Designing a minibinder against a PIN family toxin

A phenylalanine in the target's last helix lies amid a patch of mostly nonpolar side chains, with an arginine and an aspartate nearby. The target is the PIN family toxin component of a toxin-antitoxin system from Pseudomonadota, or possibly one domain of it. All structures and binding outcomes here are predictions, with no affinity measurements behind them.

Target sequence: MRIVVDTNVFVSAALKDKSLPSIALHLTTQRAVLLKSVATEKQLLEVIARPYLASLIAAATSDWFKQLMAKAELVSITEKIAACRDTTDDKFLELAVNGHADFILTGDADLLVLNPFRGIPIVAPATFVQGASR

Starting 80-residue minibinder: QVLEEKTFSNFQLMLEFLIKAALKFGASVKGASFEKIIDKGKERVRVTLPLNDKGEVVVVKISPRMAKSLIKYIEFISEQ

The two are predicted to dock like this:
């Protein structure tokens, strides 16, 4: 199982422990290969380092995210994609296509509307987790 | 008895439909069964989700590719 996780899922998980994004991220890291690109890793590390967010995120959580990025499979981006309304989100589609992802996890409506993208399902964290209950 | 039957081309909407039905009846998407069908000359997969022991079900019809993704999802959530 190979999964792409939108940066905002990491941020949401960091800001609210035991939230649906947090549960989805934990489940993904326990049971799947997390994919990264140079661009998606850079974005995550820059976002969690912003002074405002760094003051709200526990140091242990930031260390955990750095460990997840160190363990993630690095994918080389050979095919560029321009499909999102917000072009800054195209990096997740690029990662998924070039990395042969099985799923993309995001709560972003602009990504969810593209579902499936070249046969790759795009799933909200809440939906992904709720199917596992019971 | 088929309480509801729908065709989907969006994976998130299909999965939400199945999960909502499962939660309402205390069932699980893990109980889904899969049958290849021909629907208007196209190969599709009929996914049947049992809701209870009384034979009530919901059904979705999806592409073979989407069905493979749903199977992968079910296997993933069934792992320990």

The binder presents two helices. From the first, F11 rests on target F103, P121 and V123, while Q12, L15 and I19 meet target T127. From the second, Y73 and F76 lie against that phenylalanine, target F128, and K72 pairs with target D102. Each design makes replacements in the running best, initially this starting binder, and is compared with it.

What does E79Q, in the binder's tail, do to the complex? It is predicted to stabilize it. E79 only grazes target R31, whereas Q79 lies against it and makes a backbone hydrogen bond. Glutamate might seem the natural partner for arginine, but it forms no salt bridge here, and the neutral amide apparently lets the tail settle closer. E79Q is carried forward.

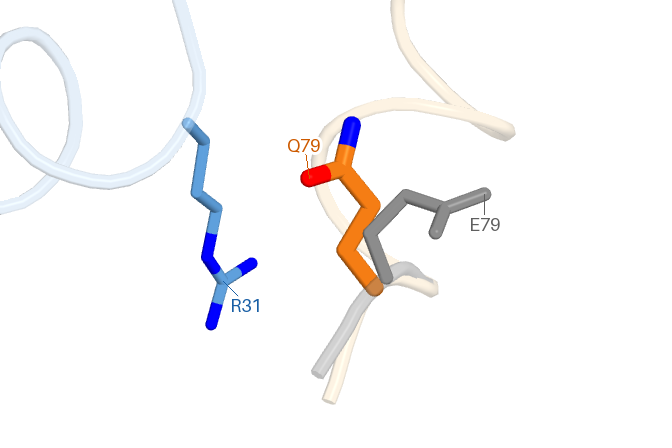
E79Q beside target R31, with the old side chain gray, the new one orange and the target blue. Throughout, dashed lines are the polar contacts of just the one model drawn; only those that persist from model to model count as bonds in the text.

How do L23V, V29I and M66I fare together? The modelled interaction gets much weaker. In the first helix, V23 rests on target R134, which L23 only brushed, and loop position 29 stays marginal to target G131. In the second helix, I66 loses the hold M66 had on target P116. A branched side chain may lack methionine's reach, though its effect is not isolated.

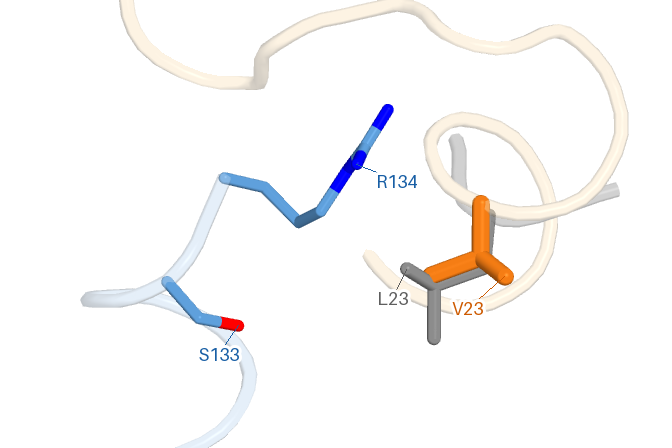
L23V near target S133 and R134.

What follows from I19E, K30N and Y73L? This design heavily underperforms in silico, with no reliable placement on the target. In the running best, I19 covers target T127, Q130 and G131, loop residue K30 hydrogen-bonds to the backbone of target R134, and Y73 meets target F103, F128 and G131. The new charge, the shorter loop side chain or the missing ring could each be responsible.

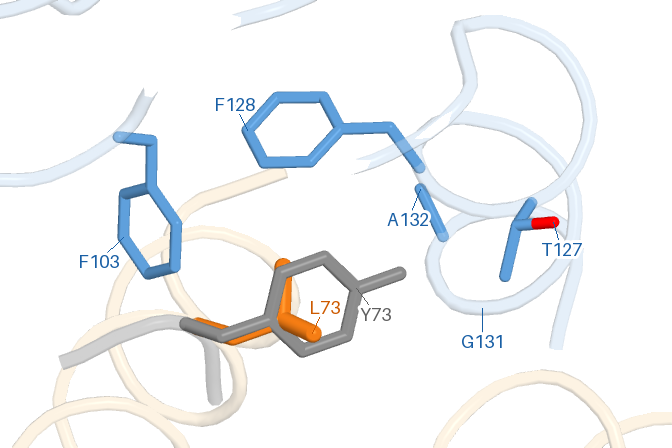
Y73L, laid onto the earlier pose, with target F103, F128 and G131.

What is the effect of I77D, late in the second helix? It is predicted to destabilize the complex greatly. I77 sits against target G131 and A132, and the variant has no dependable pose. These small residues offer aspartate no countercharge, so the cost of shedding its water probably goes unpaid.

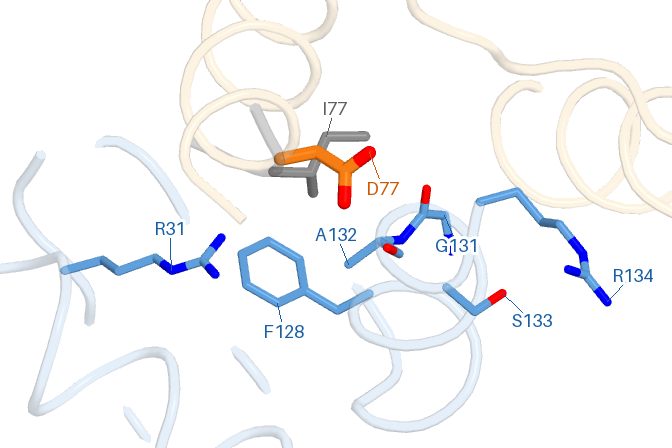
I77D on the earlier pose, near target R31, G131 and A132.

How does N10H, just before the first helix, compare? The modelled interaction becomes far weaker. N10 both touches and hydrogen-bonds to target N115, while the variant's position is uncertain. Histidine can form hydrogen bonds too, but its larger ring may not fit where the compact amide does.

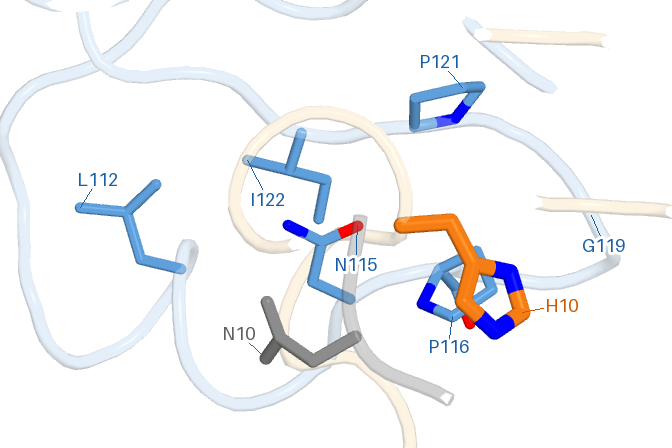
N10H on the earlier pose, with target L112, N115 and P116.

What happens with F11L, Q79E and Q80Y? The design underperforms by a wide margin in silico, and no clear binding mode emerges. Leucine offers less surface than F11 to target F103, P121 and V123. Q79E undoes the earlier gain at target R31, which Q80 only skims. Either of the first two replacements is a plausible cause, and the bulky tyrosine cannot be excluded.

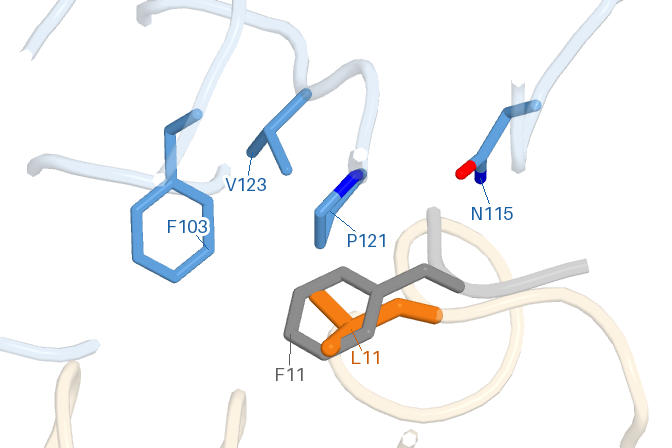
F11L among target F103, P121 and V123.

How does the first helix respond to F11E, Q12L and L15V? Strong destabilization of the complex is predicted, and the new contacts cannot be assigned. F11E brings a charge to a nonpolar patch, Q12L removes the amide from a residue that hydrogen-bonds to target T127 and the backbone of target A124, and L15V shortens a side chain resting on T127. Polar and nonpolar groups probably end up facing unsuitable partners.

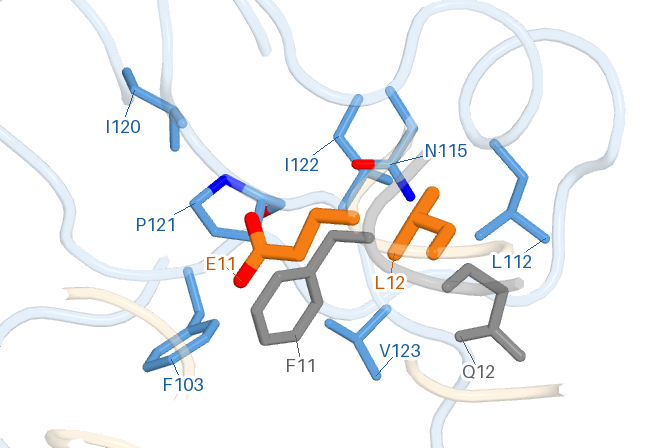
Q12L and F11E on the earlier pose, with target F103, L112, P121 and V123.

What comes of L15K, S28E and R65I? The modelled interaction weakens sharply, leaving the pose unresolved. Beforehand, L15 leans on target T127, loop residue S28 hardly reaches target R134, and R65 in the second helix touches target G119 and hydrogen-bonds to the backbone of target R118. A lysine close to the nonpolar patch may be costly, but the three effects cannot be separated.

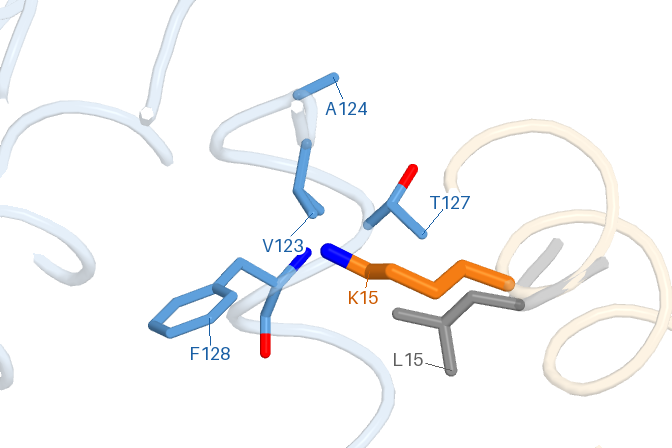
L15K on the earlier pose, near target V123, T127 and F128.

What does F76E do in the second helix? It is predicted to destabilize the complex severely. F76 nestles among target M1, I3, L27, R31 and F128, whereas the variant cannot be placed with confidence. Although R31 is positive, the pocket is mostly hydrophobic and probably suits a ring much better than a carboxylate.

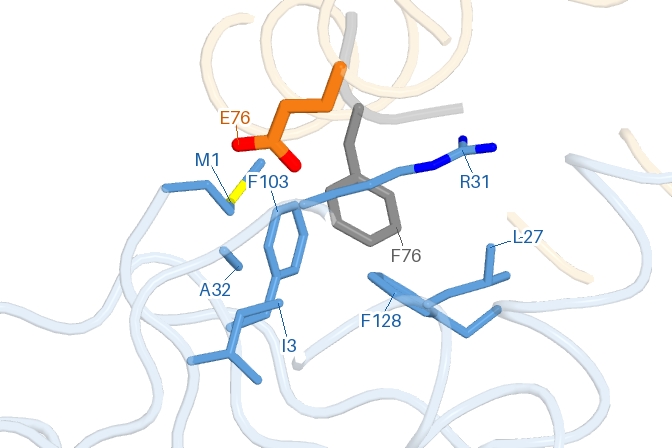
F76E on the earlier pose, among target M1, I3, L27, R31 and F128.

How does Y73M fare alone? It underperforms greatly in silico and yields no trustworthy pose. Y73 presses against target F103, F128 and G131 and hydrogen-bonds to the backbone of the latter two. Methionine is hydrophobic but has neither ring nor hydroxyl, which suggests that nonpolar bulk is not enough here.

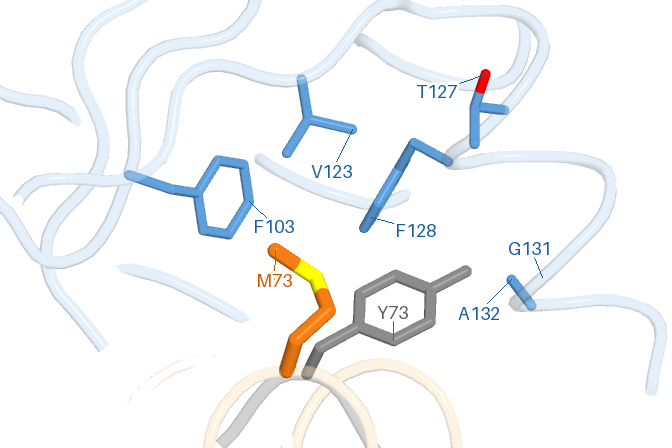
Y73M with target F103, F128 and G131.

What results from E16T, F76W and I77E? A much weaker modelled interaction results, with no settled arrangement. E16, in the first helix, scarcely meets target T127, so the other replacements are likelier causes. Tryptophan may crowd the pocket formed by target M1, L27 and F128, and glutamate, like aspartate earlier, brings a charge to target G131 and A132.

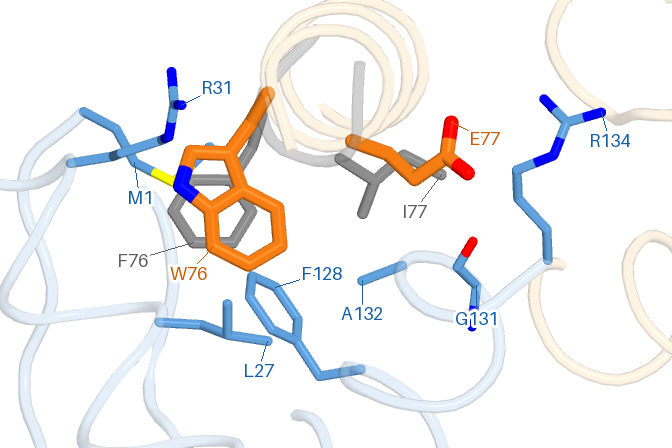
F76W and I77E near target L27, R31, F128 and A132.

How do L23M, Y73F and I77M affect the complex? They are predicted to destabilize it substantially. F73 keeps tyrosine's packing partners but loses the hydrogen bonds to the backbone of target F128 and G131. M77 still covers target G131 and A132 and adds a backbone hydrogen bond to target R31, M23 stays peripheral, and binder N10 gains a bond to the backbone of target L112. The missing hydroxyl is a reasonable suspect, although no design tests Y73F alone.

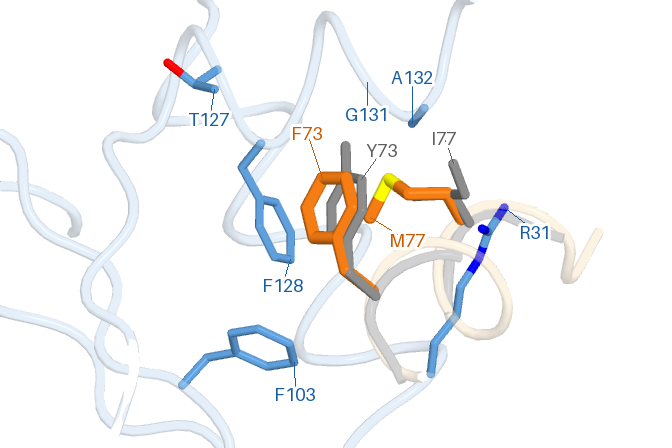
Y73F and I77M with target R31, F103, F128, G131 and A132.

What happens with L15F, I19V and R65Y? This design outperforms the running best in silico. Where L15 reached only target T127, F15 also lies on target V123 and F128. V19 keeps the partners of I19, while Y65 gives up the contacts R65 made with target R118 and G119. Elsewhere, binder Q12, L23 and K72 gain packing against target A124, Q130 and D102, respectively. In exchange, Q12 stops packing against target T127, Y73 loses its bond to target G131, and F76 leaves target I3. Broader coverage by the new ring may explain the gain, but credit belongs to the set. All three replacements join E79Q in the running best.

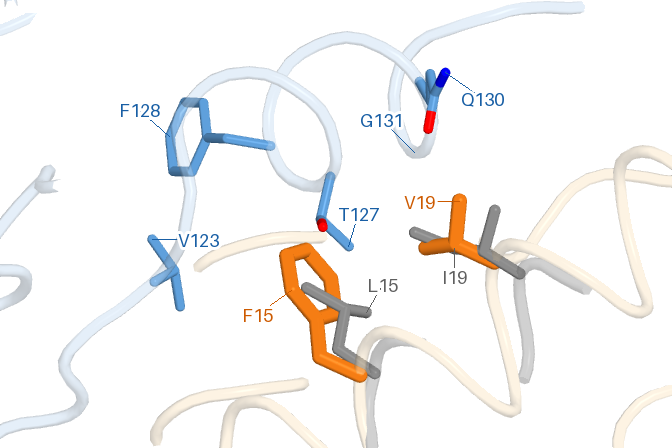
I19V and L15F with target V123, T127, F128, Q130 and G131.

How do F11R, E16N and F76W compare with that design? The modelled interaction is far weaker, and its geometry is uncertain. Arginine puts a charge where F11 meets target F103, P121 and V123, and tryptophan again enlarges the ring facing target L27 and F128. E16 has little contact to lose. Both designs containing F76W fare poorly, but neither isolates it.

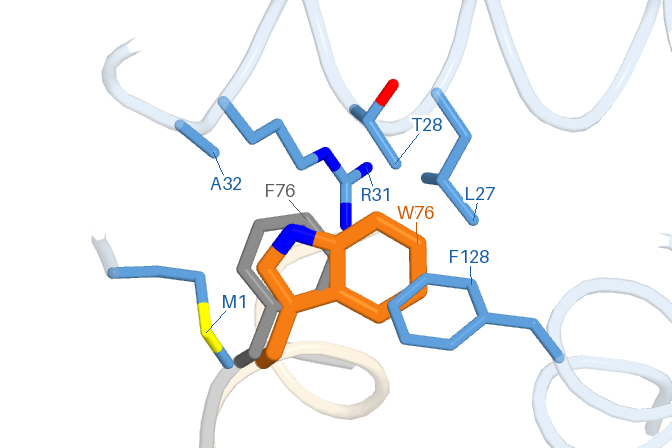
F76W on the earlier pose, among target M1, L27, R31, A32 and F128.

What is the effect of L23K? A large destabilization of the complex is predicted. L23 now rests on target Q130, whereas K23 finds no lasting partner. Binder F11 also loses target V123 and Q12 loses target L112, despite gains such as a hydrogen bond from N10 to target N115. Leucine at this edge may help seat the whole first helix.

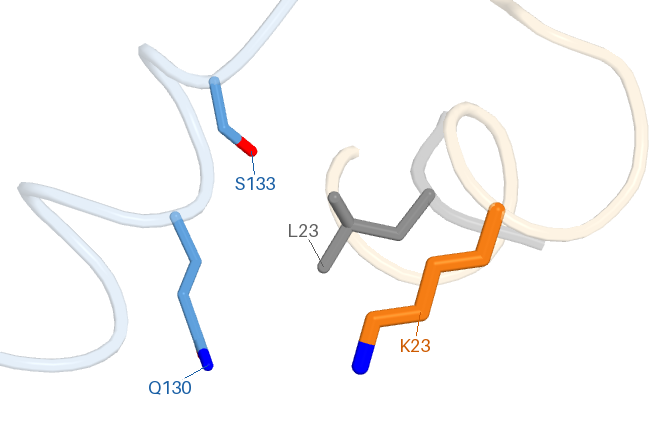
L23K near target Q130 and S133.

How does F76Y fare? In silico it underperforms badly, without a credible pose. F76 is surrounded by target M1, L27, R31, A32 and F128. Tyrosine adds only a hydroxyl, so the pocket seems to lack either room or a hydrogen-bonding partner for it.

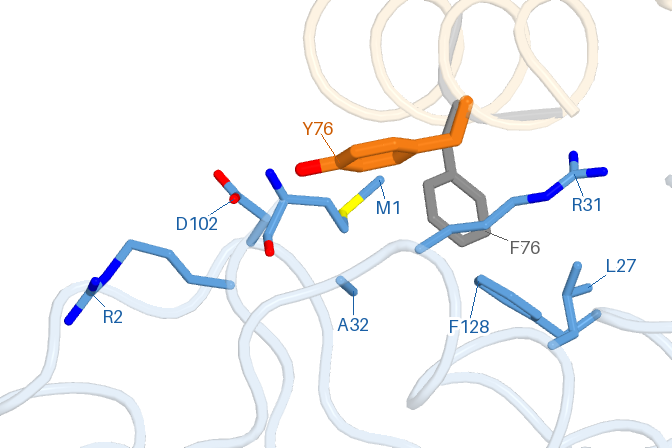
F76Y on the earlier pose, among target M1, L27, R31, A32 and F128.

What does K72E do in the second helix? It makes the modelled interaction much weaker. K72 touches target M1 and forms a salt bridge with target D102, while the variant has no well-defined position. Reversing the charge probably turns that attraction into repulsion.

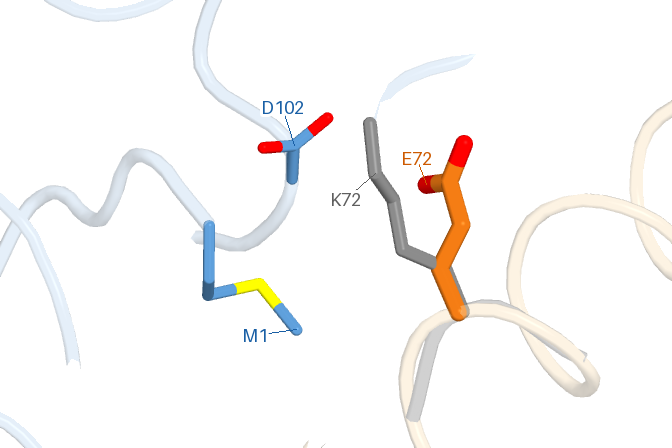
K72E on the earlier pose, beside target M1 and D102.

What follows from F15H, K72Y and I77F? The complex is predicted to be far less stable, and the new contacts remain unknown. Histidine is more polar than the F15 ring lying on target V123, T127 and F128, tyrosine cannot form the salt bridge to target D102, and phenylalanine adds bulk beside target A132. Any of these could contribute.

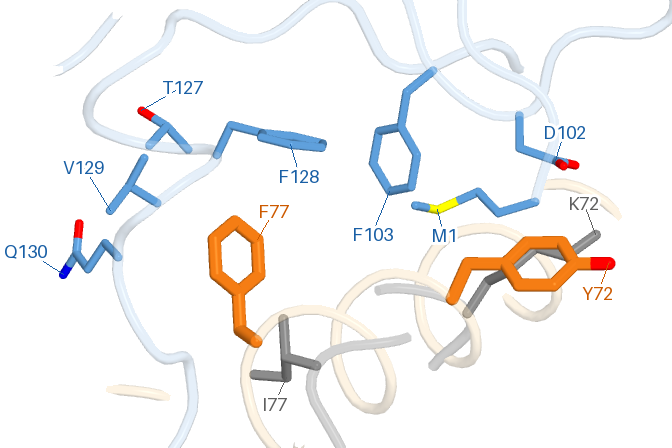
K72Y and I77F with target M1, D102, F103 and F128.

The overall best design carries L15F, I19V, R65Y and E79Q. It far outperforms the starting binder in silico, and its interface is predicted with confidence.

Final sequence: QVLEEKTFSNFQLMFEFLVKAALKFGASVKGASFEKIIDKGKERVRVTLPLNDKGEVVVVKISPYMAKSLIKYIEFISQQ

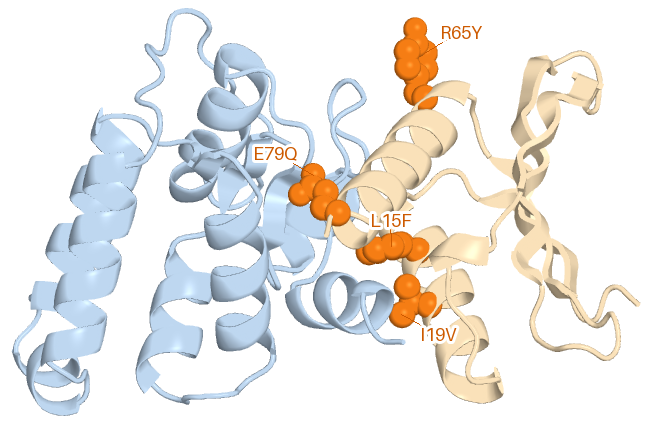
The whole final complex, with the target pale blue, the binder pale orange and side chains that differ from the start as orange spheres.

The predictions favor a binder that covers this target's nonpolar patch with aromatic rings. Binder F11 lies on target F103, P121 and V123, while F15, Y73 and F76 gather around target F128. Single replacements support phenylalanine at 76, where even tyrosine is disfavored, and tyrosine at 73, which combines packing with hydrogen bonds to the target's backbone. The evidence for F11 and F15 comes only from combined replacements. At the edges, the favored side chains are aliphatic: V19 and L23 near target Q130, and I77 against target A132.

The favored polar residues each have a particular partner: a compact N10 beside target N115, Q12 bonding to target A124 and T127, a positive K72 opposite target D102, and a neutral Q79 at target R31. The predictions argue against charges at the nonpolar positions, an acid facing target D102, histidine at binder position 10, and extra bulk or polarity on the ring at binder position 76.